Engineer: The target is translation initiation factor IF-1 from a Candidatus Parcubacteria bacterium: MSNQDKEGKIILNGIVIESLPDTHFRVQLEDGAVLLAYMSGKMKYNRIRIYVGDKVEIELDSYGGKPKLIRRK

The starting nanobody, numbered sequentially along its chain, is: QVQLQESGGGLVQAGGSLRLSCAASGRTFNLLAMGWFRQAPGKEREFVAAVLWSGRSTYNADSVKGRFTISRDNAKNTVSLQMNSLKPEDTAVYYCAAILVSPSPSSYKFYWGQGTQVTVSS

Analyst: The structures are computed rather than measured, so every effect on binding is a prediction.

Engineer: How does a variant with L to I at position 100, in CDR3, rank against the starting sequence?

Analyst: Level with it in predicted binding. Neither side chain makes steady contact with the target, which probably explains the indifference. The starting design remains the parent sequence.

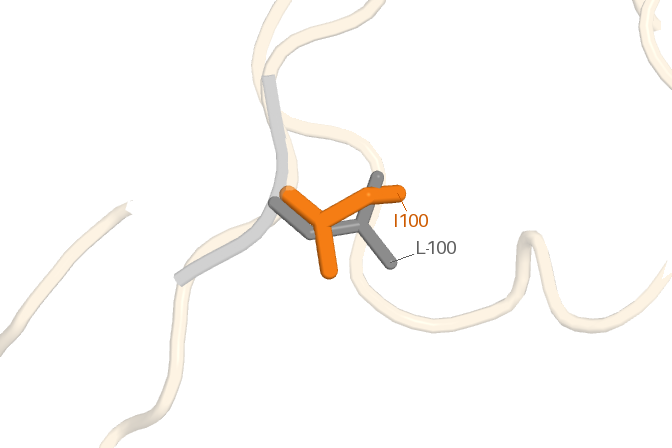
L to I at position 100, with no target residue near enough to draw; close-ups show old side chains in gray, new ones in orange and target residues in blue. Dashes in these pictures mark polar contacts in a single prediction; only those that persist from model to model count as bonds in the text.

Engineer: How does a CDR2 variant stack up with A to R at position 50, G to E at 55 and Y to W at 59?

Analyst: Behind the parent sequence in the predictions. R50 gains packing on target I10 and L12 and a hydrogen bond to I11's backbone. But position 55 and binder S54 lose their hydrogen bonds to target D31, while W59 gives up the tyrosine's packing on L12 and bond to N13's backbone. Those losses seem to outweigh the gains.

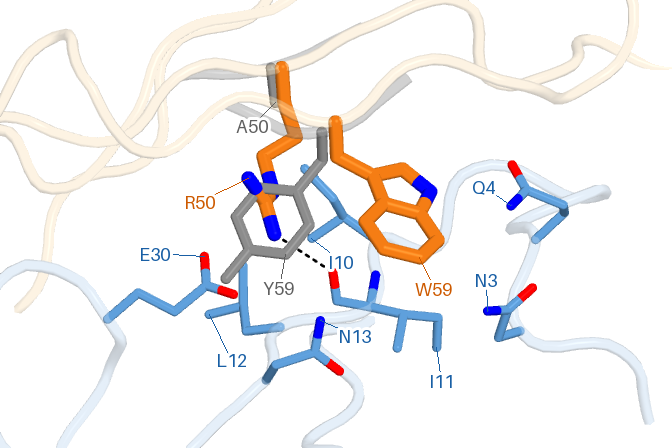
Y to W at position 59 and A to R at 50, beside target I10, I11, L12 and N13.

Engineer: With S to V at position 57, would the binder hold on more firmly?

Analyst: Yes, it is predicted to. This CDR2 serine hydrogen-bonds to target E30 and packs against it. Valine forfeits the bond but rests against both E30 and D31. Even acidic residues have nonpolar carbons to cover, which may matter more than an exposed hydrogen bond. This becomes the parent sequence.

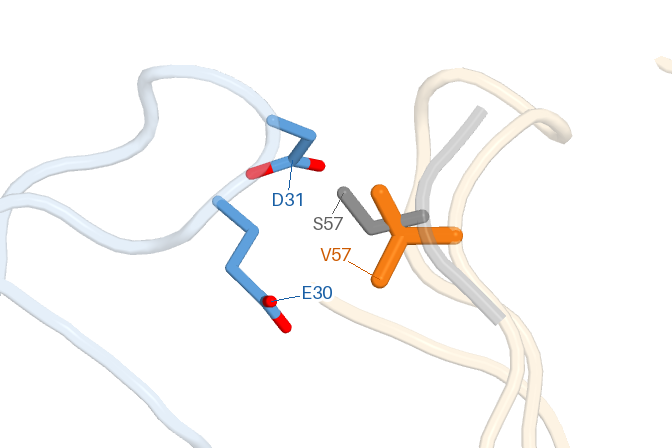
S to V at position 57, beside target E30 and D31.

Engineer: What happens to affinity with V to L at position 101, P to A at 105 and F to V at 110?

Analyst: Predicted affinity rises, and all three CDR3 mutations carry forward. L101 keeps the contact with target L35. A105 also packs there and pairs backbones with target L36, where proline has no steady contact in the parent sequence. Alanine supplies a backbone NH that proline lacks, although the starting model shows a pairing even with proline. V110 keeps only S62 of phenylalanine's contacts with target I10 and L60 to S62, while binder W112 gains a bond to S62's backbone. No single mutation can take the credit.

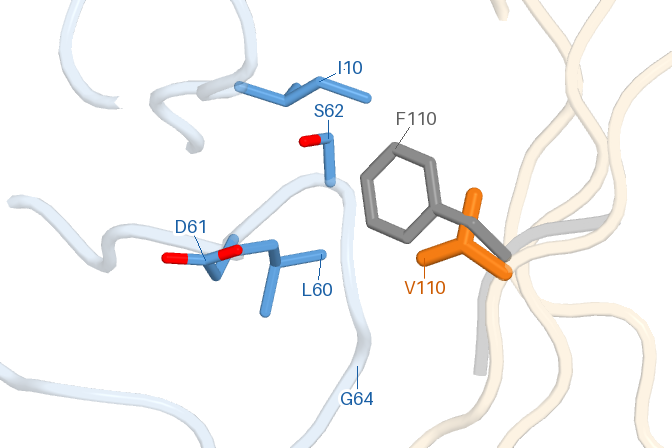
F to V at position 110, with target I10, L60, D61 and S62.

Engineer: Would S to E at position 106, S to N at 107 and Y to V at 108 tighten or loosen the grip?

Analyst: Loosen it, the models suggest. E106 still touches target L36, and N107 adds a bond to K66's backbone. However, binder Y108 lies against target L60 and the loop from G64 to P67, and hydrogen-bonds to D61's backbone. Valine retains only G64 packing and the backbone pairing with G65, so losing the ring is a plausible cause.

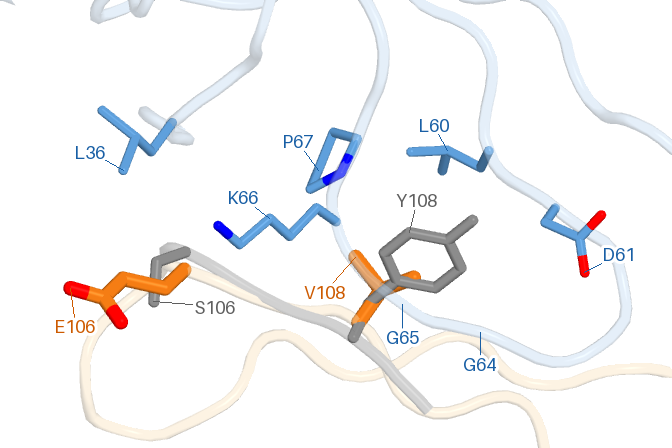
Y to V at position 108 and S to E at 106, with target L36, L60 and G64 to P67.

Engineer: Is Y to Q at position 108, alone, an improvement?

Analyst: No, it is a large predicted regression. Glutamine preserves the hydrogen bonds to the target's D61 and G65 backbones and still reaches L60 and G64, but stops packing on G65, K66 and P67. The bonds evidently aren't enough without the broad aromatic surface.

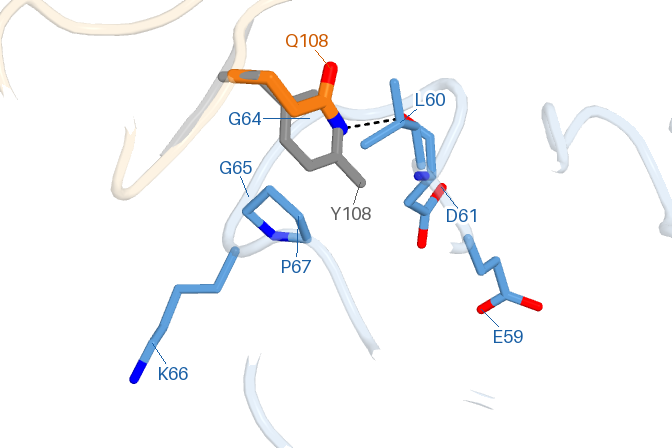
Y to Q at position 108, with target L60, D61 and G64 to P67.

Engineer: Where does a variant rank with V to R at position 57, Y to H at 59 and I to L at 99?

Analyst: Far below the parent sequence in predicted binding. The mutations disturb binder V57 on target E30 and D31, Y59 on L12, N13 and E30, and I99 on I10 and L60. The variant has no reliably modelled placement, so contacts can't identify the cause.

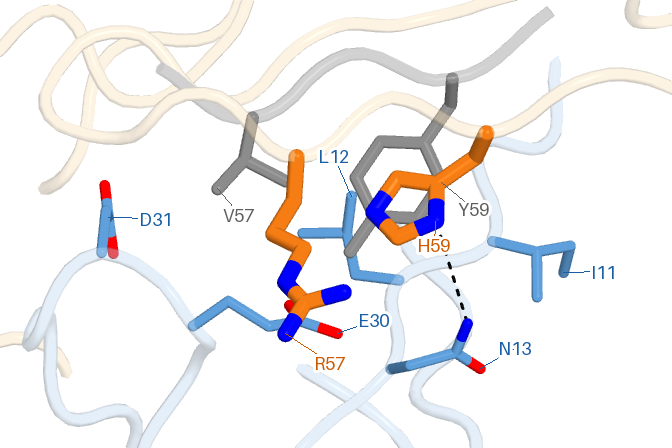
Y to H at position 59 and V to R at 57, with target L12, N13, E30 and D31.

Engineer: How about V to L at position 57, S to I at 106 and Y to I at 108?

Analyst: Far behind, as modelled. L57 loses target D31, I106 only grazes L36, and I108 loses the D61 bond and packing on G65 to P67. Binder L101 and A105 also leave target L35. Hydrophobicity alone seems a poor substitute for the right shape.

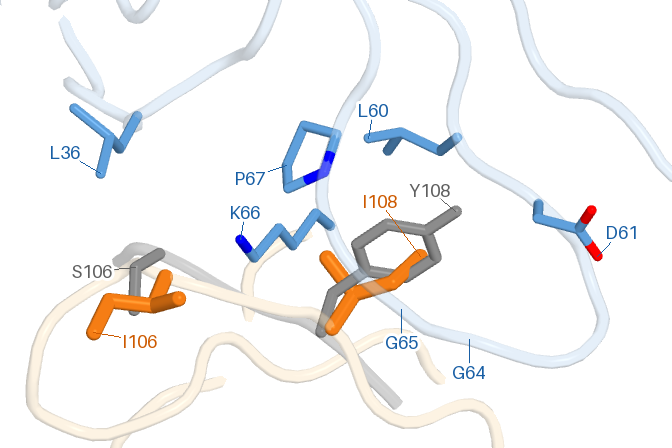
Y to I at position 108 and S to I at 106, with target L36, L60 and G64 to P67.

Engineer: Would Y to H at position 59, L to A at 101 and A to P at 105 give a firmer hold?

Analyst: No, a much weaker one is expected. With no trustworthy placement, the new contacts are unknown. The original residues engage target L12, N13 and E30 from CDR2, and L35 and L36 from CDR3, so two patches may suffer together.

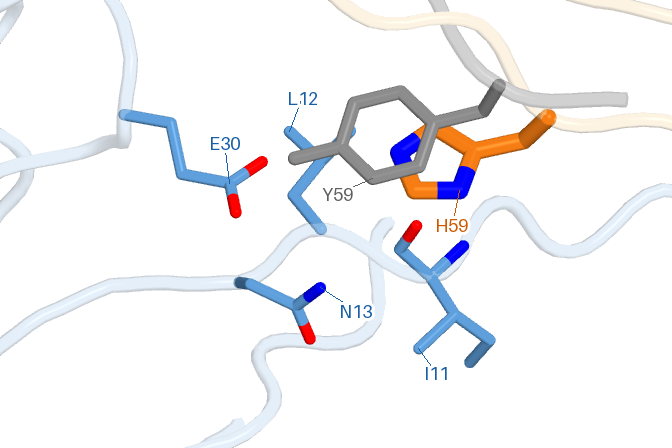
Y to H at position 59, with target I11, L12, N13 and E30.

Engineer: What do R to Y at position 56, Y to W at 59 and S to Q at 106 do to affinity?

Analyst: Predicted affinity falls sharply. Position 56 loses only a glancing contact with target D31, and Q106 stays on L36. W59 packs on target L12 but loses the bonds to N13 and E30, plausibly because it lacks tyrosine's hydroxyl. Binder F47 also leaves target I10.

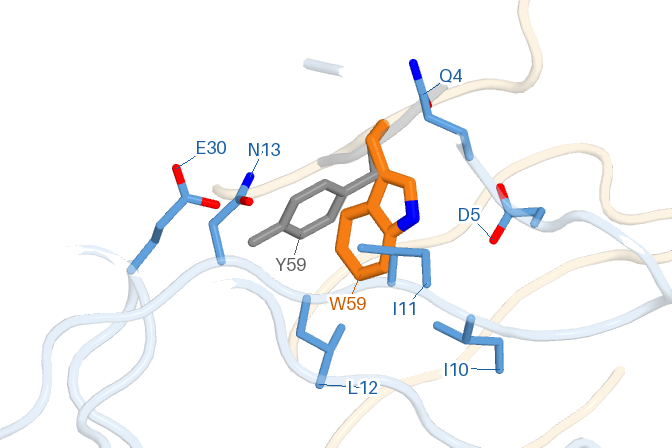
Y to W at position 59, with target I10, L12, N13 and E30.

Engineer: Does R to K at position 56 tighten or loosen the grip?

Analyst: Likely neither, according to the prediction. Arginine only brushes target D31, and lysine keeps the charge without any steady contact, so little seems at stake. The parent sequence stays.

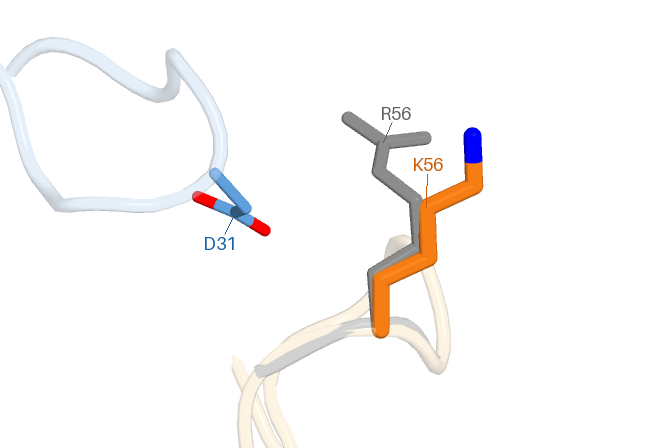
R to K at position 56, near target D31.

Engineer: Do A to L at position 33 and M to N at 34, in CDR1, improve binding?

Analyst: Yes, that is a predicted improvement, and both join the parent sequence. Alanine makes no steady contact, whereas leucine reaches the hydrophobic I10 and L12 on a target strand. Binder W53 also gains a backbone bond to target D31. Position 34 has no steady contact either way, so L33 is the likelier contributor, though it isn't tested alone.

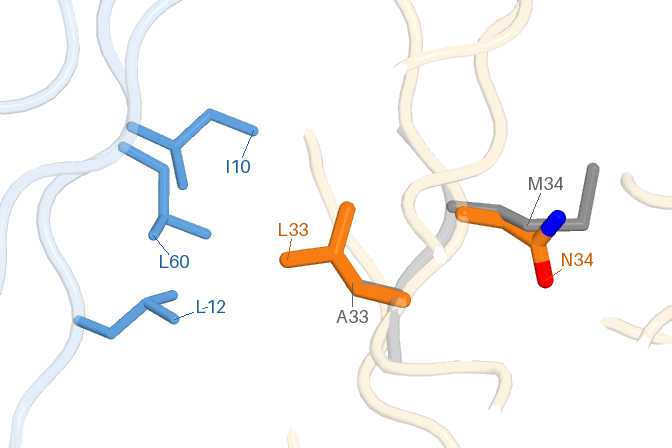
A to L at position 33 and M to N at 34, with target I10, L12 and L60.

Engineer: How would you rank L to R at position 52, R to Y at 56 and Y to V at 59?

Analyst: Far below the parent sequence in the predictions. R52 adds a salt bridge with target D31, and Y56 makes no steady contact. V59 loses all the tyrosine's contacts with target Q4, L12, N13 and E30. Backbone bonds from binder W53 and S54 to D31, and from R45 to target G8, also disappear. The salt bridge apparently can't compensate.

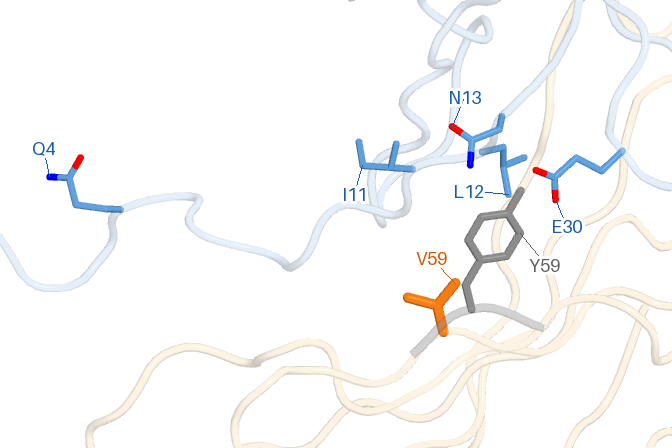
Y to V at position 59, with target Q4, L12, N13 and E30.

Engineer: How does a variant compare with L to M at position 32, V to P at 57 and S to T at 107?

Analyst: Its predicted binding is far behind. M32 loses leucine's faint contacts, P57 keeps target E30 but not D31, and T107 packs more closely on G65 and K66. Binder A105 and S106 let go of target L36, and R45 loses its G8 pairing. These scattered losses suggest a shifted fit, with no clear single cause.

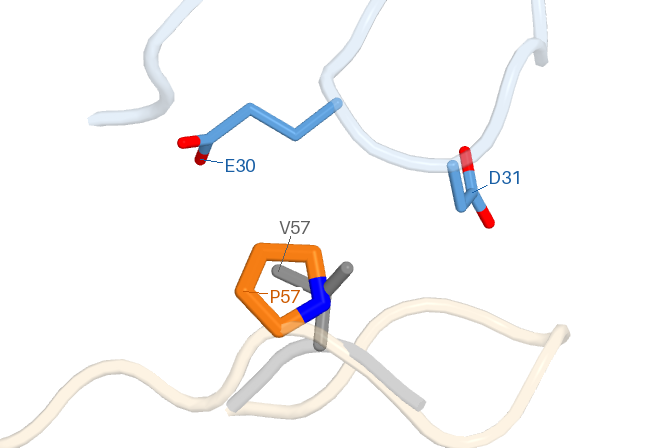
V to P at position 57, beside target E30 and D31.

Engineer: Would L to Y at position 33 with Y to Q at 108 hold the target more firmly?

Analyst: No, far less firmly by prediction, and no dependable pose emerges. Q108 is already costly alone. Tyrosine might crowd the spot where L33 meets target I10 and L12, but this pair can't establish that.

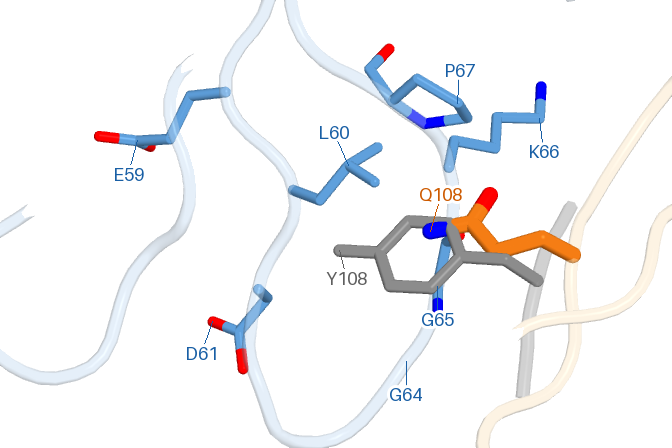
Y to Q at position 108, with target L60, D61 and G64 to P67.

Engineer: What happens with L to V at position 33, S to K at 106 and Y to N at 108?

Analyst: Computed affinity drops steeply. The shorter V33 reaches target I10 but not L12, and K106 only skims L36. N108 keeps just G64 packing and the G65 backbone pairing. Binder L32 and A50 gain some packing, apparently too little to compensate.

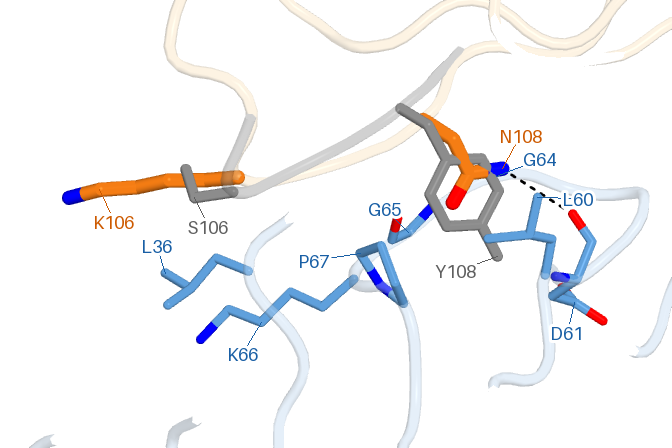
Y to N at position 108 and S to K at 106, with target L36, L60 and G64 to P67.

Engineer: Which design comes out best overall?

Analyst: The one carrying L33, N34, V57, L101, A105 and V110. It is predicted to bind far better than the start, with a confidently modelled interface: QVQLQESGGGLVQAGGSLRLSCAASGRTFNLLLNGWFRQAPGKEREFVAAVLWSGRVTYNADSVKGRFTISRDNAKNTVSLQMNSLKPEDTAVYYCAAILLSPSASSYKVYWGQGTQVTVSS

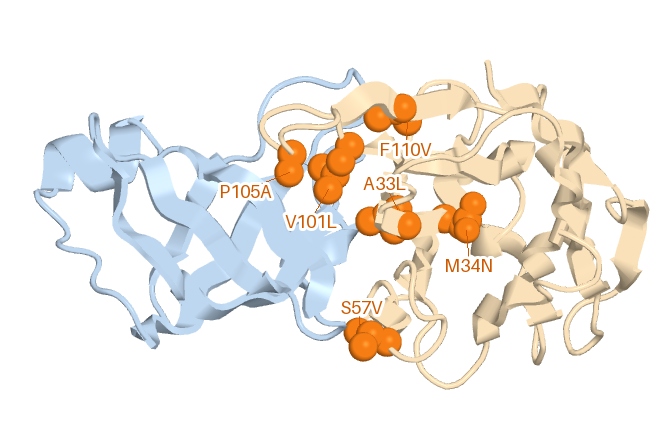
The final complex, with the target pale blue, the binder pale orange and side chains that differ from the start as orange spheres.

Engineer: What does this target want from a binder?

Analyst: The predictions favor tyrosine at binder position 108, spread across target L60 and G64 to P67. They also favor tyrosine at 59, packing on target L12 and hydrogen-bonding to N13 and E30, though its replacements always come with other mutations.

Around these, they favor modest nonpolar side chains: binder L33 on target I10 and L12, V57 against E30 and D31, and L101 and A105 on L35. Backbone hydrogen bonds to target G8, D31, L36 and G65 look worth preserving, while binder positions 56 and 100 tolerate conservative swaps. Avoid replacing either tyrosine, or adding a charged contact at the expense of existing packing and backbone bonds.